The target is the penicillinase repressor from Bacillota.

Target sequence: MEPEINLTNADWRLMDIVWDHEPIESPELCHIAEQKLGWKRTTTYTVLKRLCEKGYLVSELSVVTSLIARREAGRKEGSQLVNRGFKGSLPAFIAAFLEGGDLSSSEAAQIEKLLQEYRER

Starting nanobody, numbered sequentially along the chain: QVKLQESGGGLVQPGESLTLSCAVSVRDGSIYLMGWYRQAPGKQREMVASIKNDGKIKYLDSVKGRFTVSRDNTKNTVKLQMNSLKPEDTAIYYCNALVFLGGRYHYYWGQGTQVTVSS

Co-folded model of the target and the binder:
């Protein structure tokens, strides 16, 4: 079992800004967080410190960079959801989305192609 | 011990080119990100270019299209090709690297190399 990812909603919002702008100076990060999220400087630094303590960001001499890629963080979060919500069954997770009717014909075709390519490996 | 050594700075005329190079000496560590910052007198330090180990690159908007960053993971070097130089590019240019060593990530900085573009 891979190590779990541990990001709150606030964590995800700050990570999203960092992924788009990294490497970024922390004063500029605060500026963007104020513009996009309405966060005070103190809030941004609190979340930044927490993300550094969790090992997801590094901040030294005001330079902030992520230590996990957006795609990897998303994959780990998705795996945790499947484990907790669907007893580790990816087919059960997919079935739940299909029941919700959230898949367009274009998306269905793209997923079908991905599965075919995976099976040909 | 991590050491960064810049080279390639100098005095040039507008429109000319320079190549900066930085060698990163590290034992038993891995280099996650390499890049270039600059600081002109009386101004804040700014990121010029960065390149991650997965090849993701970012440039300062004002240098995009004129500067090219590259890294050689075999030699642990990062280079900055600076074309069409302008007087506003005059600054001390610093190499930096984000290195995983001893179980932790840390930034390391070079001492800087002067680039002067005559006005």
């Amino acid at each position: 079992m891979e190590p779990e990812i541990n990001l709150t909603n606030a964590d995800w919002r700050l990570m999203d800004i960092v992924w788009d702008h990294e490497p970024i100076e922390s004063p500029e990060l605060c500026h963007i967080a104020e513009q996009k999220l309405g966060w005070k400087r103190t809030t941004t630094y609190t979340v930044l410190k927490r993300l550094c303590e969790k090992g997801y960001l590094v901040s030294e001499l005001s330079v902030v960079t992520s230590l996990i890629a957006r795609r990897e963080a998303g994959r780990k979060e998705g795996s945790q959801l499947v484990n907790r919500g669907f007893k580790g069954s990816l087919p059960a997770f997919i079935a739940a989305f299909l029941e919700g009717g959230d898949l367009s014909s274009s998306e269905a075709a793209q997923i079908e192609k991905l599965l075919q390519e995976y099976r040909e490996r | 011990q991590v050491k960064l050594q810049e080279s390639g700075g100098g005095l040039v005329q507008p429109g000319e080119s320079l190549t900066l190079s930085c060698a990163v000496s590290v034992r038993d560590g891995s280099i996650y990100l390499m890049g270039w910052y600059r600081q002109a007198p009386g101004k804040q330090r700014e990121m010029v270019a960065s390149i991650k180990n997965d090849g993701k690159i970012k440039y300062l908007d004002s240098v995009k299209g004129r500067f090219t960053v590259s890294r050689d993971n075999t030699k642990n070097t990062v280079k900055l090709q600076m074309n069409s130089l302008k007087p506003e590019d005059t600054a001390i240019y610093y190499c930096n690297a984000l290195v995983f060593l001893g179980g932790r990530y840390h930034y390391y900085w070079g001492q800087g190399t002067q680039v002067t573009v005559s006005s």

All structures and outcomes here are computed, not measured, with each change judged by how a structure prediction model rates the interface.

The first mutant carries L33->I in the nanobody's CDR1, where leucine only grazes target T65. The result is a predicted loss, and the starting sequence remains the working design. No reliable pose emerges. Isoleucine branches closer to the backbone and may fit this site poorly, but so faint a contact explains little.

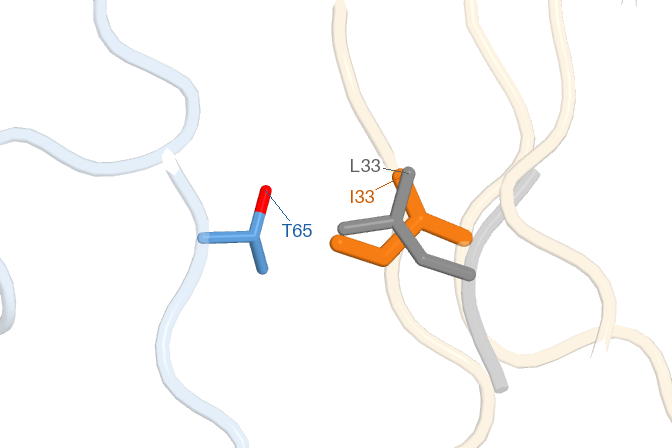
L33->I beside target T65, with the old side chain in gray, the new one in orange and the target in blue. Here and below, any dashes link polar atoms that lie close in one sampled model; a bond that most other predictions lack is treated as absent in the text.

In CDR2, K58->R replaces a lysine that rests against target H21 and hydrogen-bonds to its backbone. Computed binding hardly moves, so lysine stays. Arginine keeps both interactions and also reaches the backbone of target D20, suggesting that either long, positive side chain can serve here.

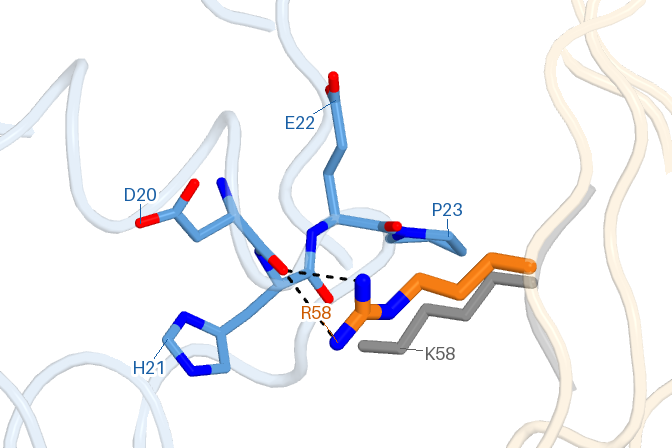
K58->R with target D20, H21, E22 and P23.

The CDR1 substitution Y32->L removes a tyrosine that hydrogen-bonds to the backbone of target S66. Computed binding goes up, and this mutant becomes the working design. Leucine packs against target T65, while binder K52 now bonds to both the backbone and side chain of S66, and binder L33 meets target P23. The smaller residue may let its neighbors settle against the target, outweighing the contacts that framework residues Y37 and R45 give up.

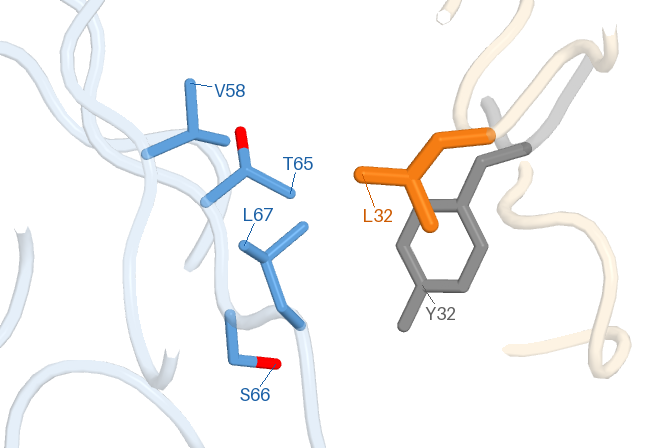
Y32->L with target V58, T65, S66 and L67.

H106->S alters a CDR3 histidine that, in the working design, only brushes target E60. The prediction is essentially unchanged, and the substitution is set aside. Serine makes equally scant contact, so this position probably contributes little.

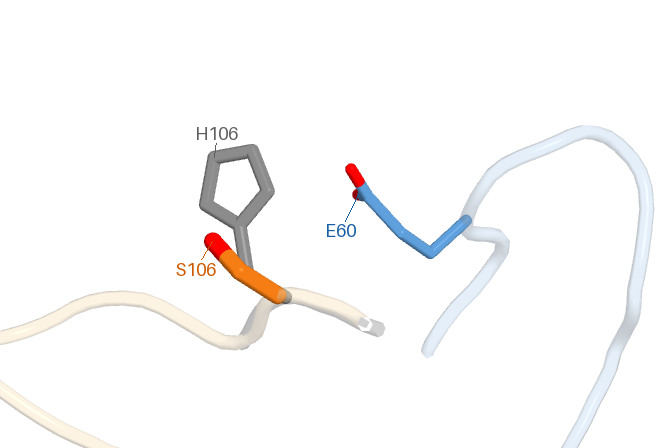
H106->S near target E60.

Next door, Y107->M replaces a tyrosine lying against target E60 and V63. This brings a predicted gain and is carried forward. Methionine retains those partners and adds target L61, perhaps because a flexible, nonpolar chain follows this surface better than a rigid ring. Elsewhere, binder L33 packs on target T65, L98 on target V58, and R45 recovers a salt bridge to target E25, although binder K52 stops packing on target E22.

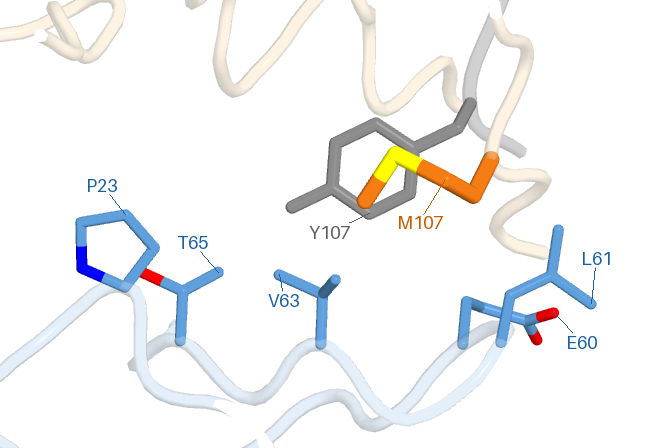
Y107->M with target P23, E60, L61, V63 and T65.

K58->R is tried again in this new background, where the lysine bonds to the backbone of target H21 and leans on P23. Computed binding stays level, and the working design keeps lysine. Arginine adds a backbone bond to target D20 and packing on H21, a reminder that extra contacts need not improve a prediction.

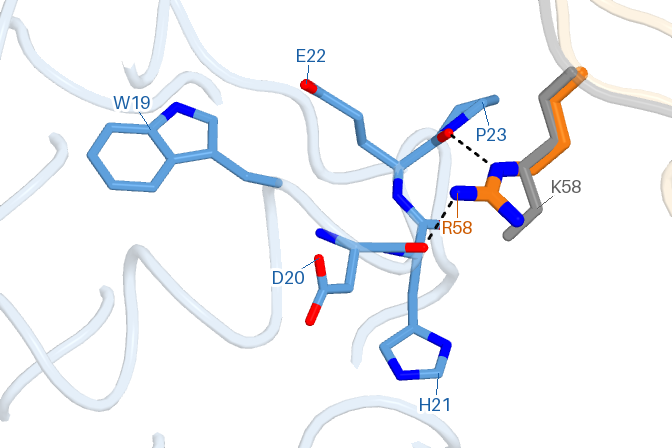
K58->R with target W19, D20, H21, E22 and P23.

S50->G strips the side chain from a CDR2 serine that sits against target P23. Computed binding goes down, so serine is retained. The nanobody adopts a different pose, with glycine only just reaching target L61. Losing the proline contact, or loosening the backbone, may unsettle the original arrangement in this background.

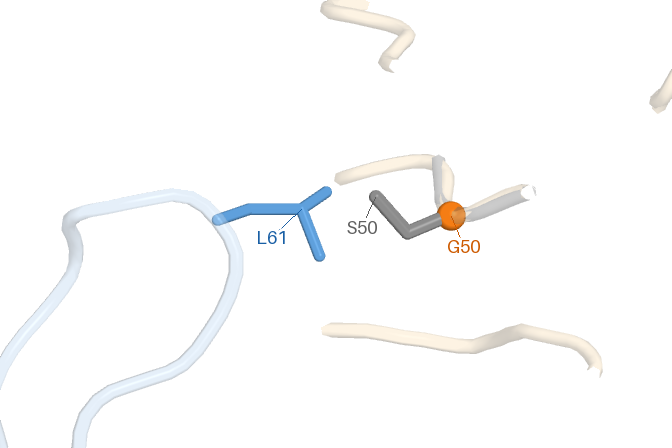
S50->G with target L61, the old binder laid onto the new pose.

In CDR3, Y105->M exchanges a tyrosine that spans target V58 and L67. A large predicted loss follows, and the mutant is discarded. Methionine reaches V58 but not L67, and binder L33 and L98 lose their packing on target T65 and V58, respectively. The broad ring seems to support this nonpolar patch, so the same swap that helps at binder position 107 does not transfer.

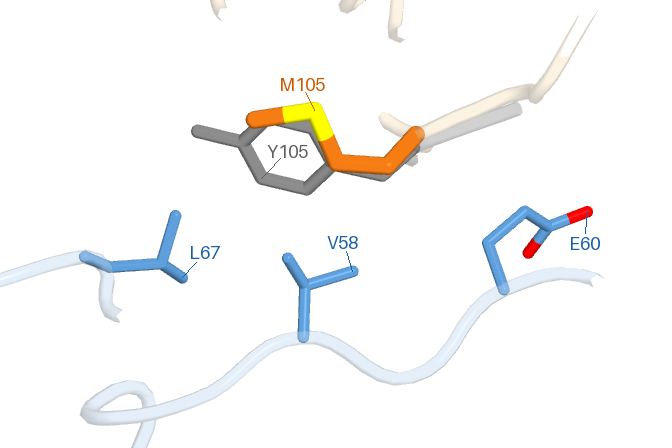
Y105->M with target V58, E60 and L67.

Another mutant combines L32->Q, K52->H and K58->Q. Binder L32 lightly touches target V58 and T65 through L67; K52 forms a salt bridge with target E22 and hydrogen bonds with S66; K58 contacts target H21 and P23. Computed binding falls sharply, and none of these is kept. In the altered pose, H52 lies against target L61, Q32 skims it, and Q58 has no lasting partner. Removing positive charges beside an acidic loop is a plausible cause, though the effects cannot be separated.

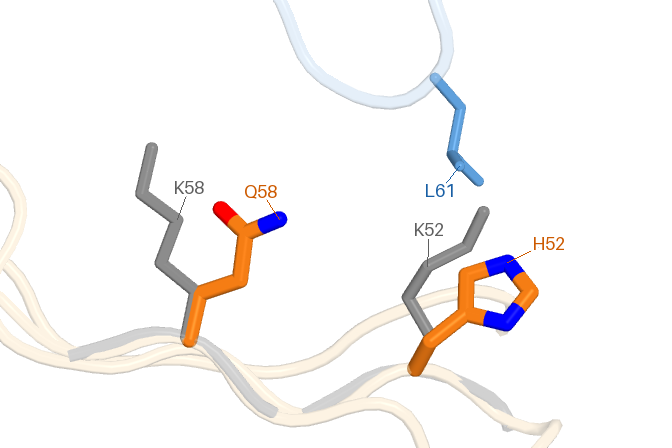
K52->H and K58->Q with target L61, the old binder laid onto the new pose.

S50->G, K58->R and H106->S are now made together, replacing the serine on target P23, the lysine on target H21 and P23, and the histidine at the edge of target E60. The combination yields a predicted gain and becomes the working design. R58 keeps the H21 backbone bond, packs along target P23 and I24, and forms a salt bridge with target E28. G50 grazes P23, and S106 has no steady contact. Binder L32, M47 and K52 gain packing on target T65, E25 and E22, respectively, while R45 loses its salt bridge. None of these substitutions helps alone, so the benefit appears to depend on combining them; perhaps glycine permits a small shift that suits arginine.

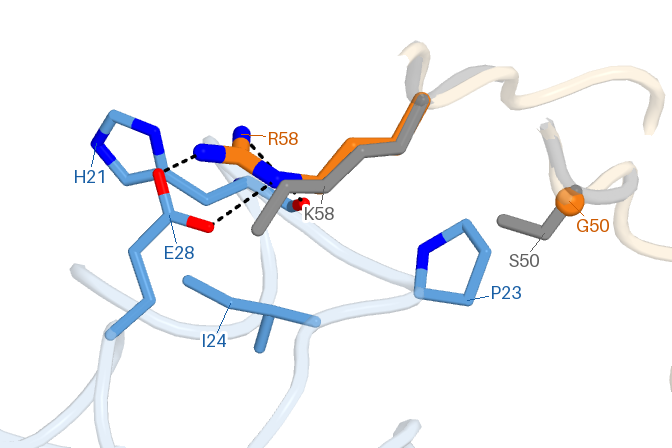
K58->R and S50->G with target H21, P23, I24 and E28, the old binder laid onto the new pose.

I51->M changes a CDR2 isoleucine in marginal contact with target P23. There is no appreciable predicted change, and isoleucine stays. Methionine is just as peripheral, which probably explains the tolerance.

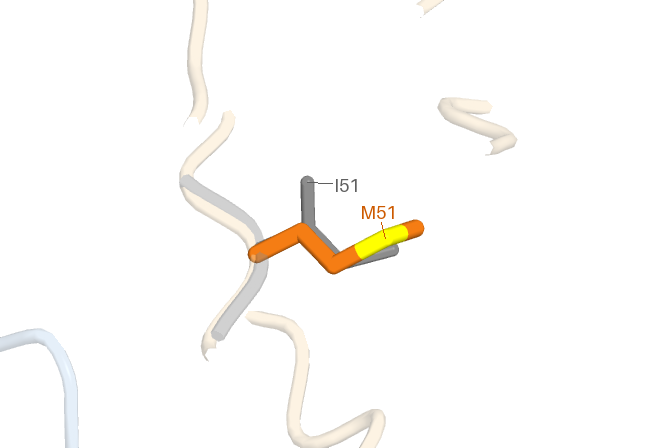
I51->M, with no target residue close enough to be drawn.

G50->L puts a sizable side chain where glycine scarcely reaches target P23. Computed binding rises, and leucine joins the working design. It packs against both P23 and target V63, apparently filling a nonpolar space between them. Binder K52 also gains a hydrogen bond to target T65, while M47 leaves target E25.

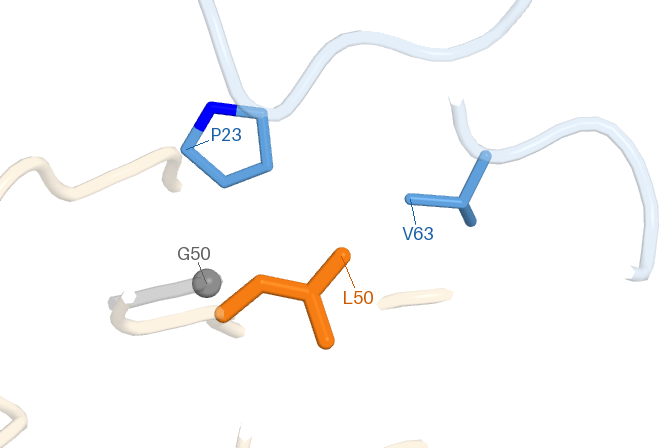
G50->L with target P23 and V63.

The next mutant carries L50->S, I57->L and R58->K. In the working design, L50 bridges target P23 and V63, I57 just brushes P23, and R58 lies along target P23 and I24. The outcome is a predicted loss, so all three original residues stay. S50 touches only P23, L57 has no stable contact, and K58 trades I24 for packing on target H21 and backbone bonds to H21 and P23. Binder L32 and L33 also come off target T65, and K52 loses packing on target E22. Reduced nonpolar packing may be responsible, but no single substitution can be blamed.

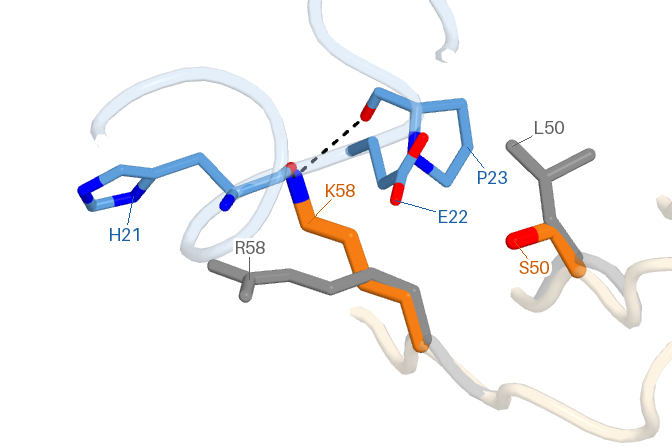
R58->K and L50->S with target H21, E22 and P23, the old binder laid onto the new pose.

K52->L replaces the CDR2 lysine that forms a salt bridge with target E22, hydrogen-bonds to T65 and S66, and packs on E22 and T65. Computed binding drops, and lysine is kept. Leucine rests against E22, P23 and T65 but can make none of the polar bonds, and binder L32, L33 and L98 lose packing as well. The charged tip evidently supplies something that nonpolar contact cannot.

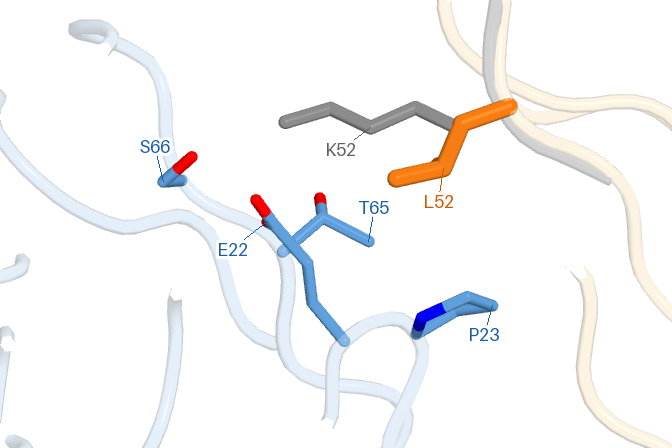
K52->L with target E22, P23, T65 and S66.

L32->E, K52->E and Y105->N together alter the leucine on target T65, the lysine linking target E22 to T65 and S66, and the tyrosine across target V58 and L67. The predicted loss is large, and the working design stands. The model finds no dependable pose. Glutamate at binder position 52 would be expected to repel target E22, and the other changes remove nonpolar surface, but their shares are unknown.

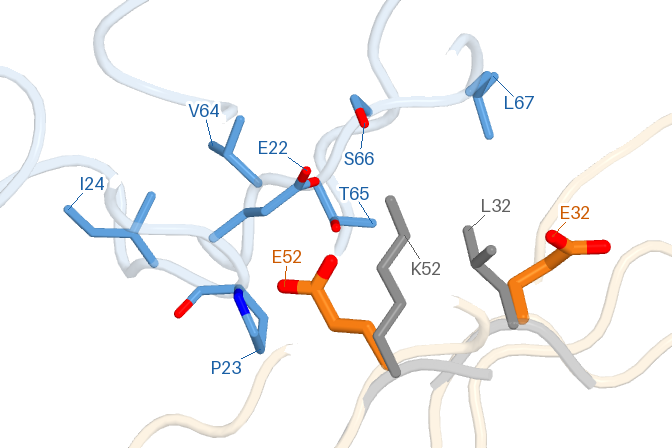
K52->E and L32->E with target E22, P23, I24, V64, T65, S66 and L67, the mutant laid onto the earlier design's pose.

K52->Y puts an aromatic ring in place of that same lysine, with its bonds to target E22, T65 and S66. Computed binding goes down steeply, and the substitution is rejected. No trustworthy pose is obtained. Tyrosine can hydrogen-bond, but it lacks the positive charge and may be too bulky and stiff for the site.

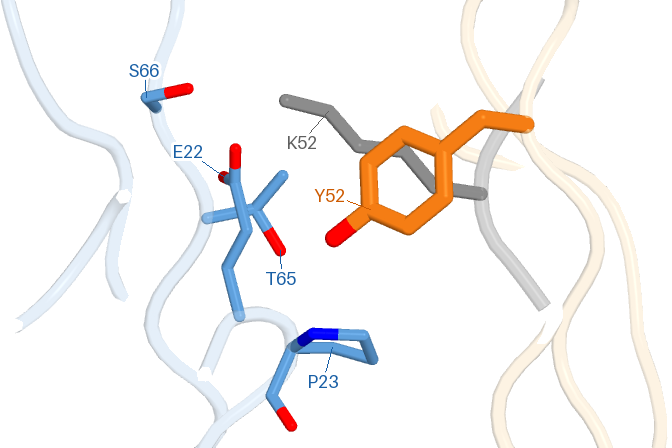
K52->Y with target E22, P23, T65 and S66.

The best design overall is the one reached with G50->L. It differs from the start by Y32->L, S50->L, K58->R, H106->S and Y107->M, and it shows a large predicted gain with a confidently modelled interface.

Final sequence: QVKLQESGGGLVQPGESLTLSCAVSVRDGSILLMGWYRQAPGKQREMVALIKNDGKIRYLDSVKGRFTVSRDNTKNTVKLQMNSLKPEDTAIYYCNALVFLGGRYSMYWGQGTQVTVSS

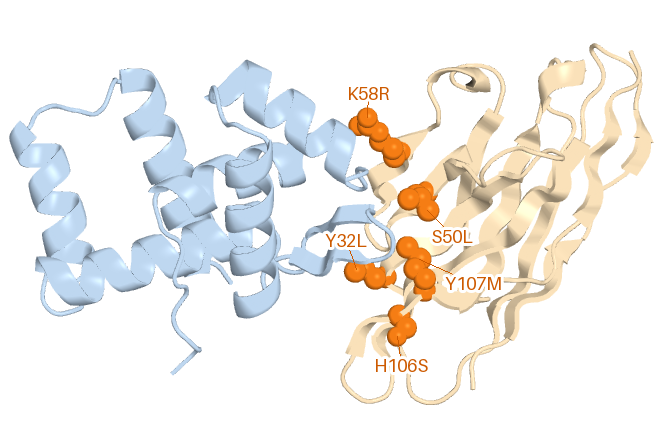
The whole final complex, with the target in pale blue, the binder in pale orange and side chains that differ from the start as orange spheres.

For this target, the predictions favor a precisely placed positive charge surrounded by nonpolar packing. Binder K52 ties target E22 to T65 and S66, and binder K56, which is never varied, also pairs with E22. Leucines suit binder positions 32 and 33, against target T65, and position 50, between target P23 and V63. In CDR3, the model prefers tyrosine at 105 across target V58 and L67, and flexible methionine at 107 against target E60, L61 and V63. Untested binder residues L98 and W109 extend that packing. Position 58 accepts lysine or arginine beside the target's P23 loop, with arginine retained as part of a combination, while positions 51 and 106 tolerate the changes tried.

The predictions argue against replacing binder K52, removing the ring at 105, or putting isoleucine at 33. They also disfavor mutants that make position 32 polar or acidic, though these are tested only alongside other changes. Glycine at 50 shows why background matters: it gives a predicted loss alone, belongs to a predicted gain in combination, and is then bettered by leucine.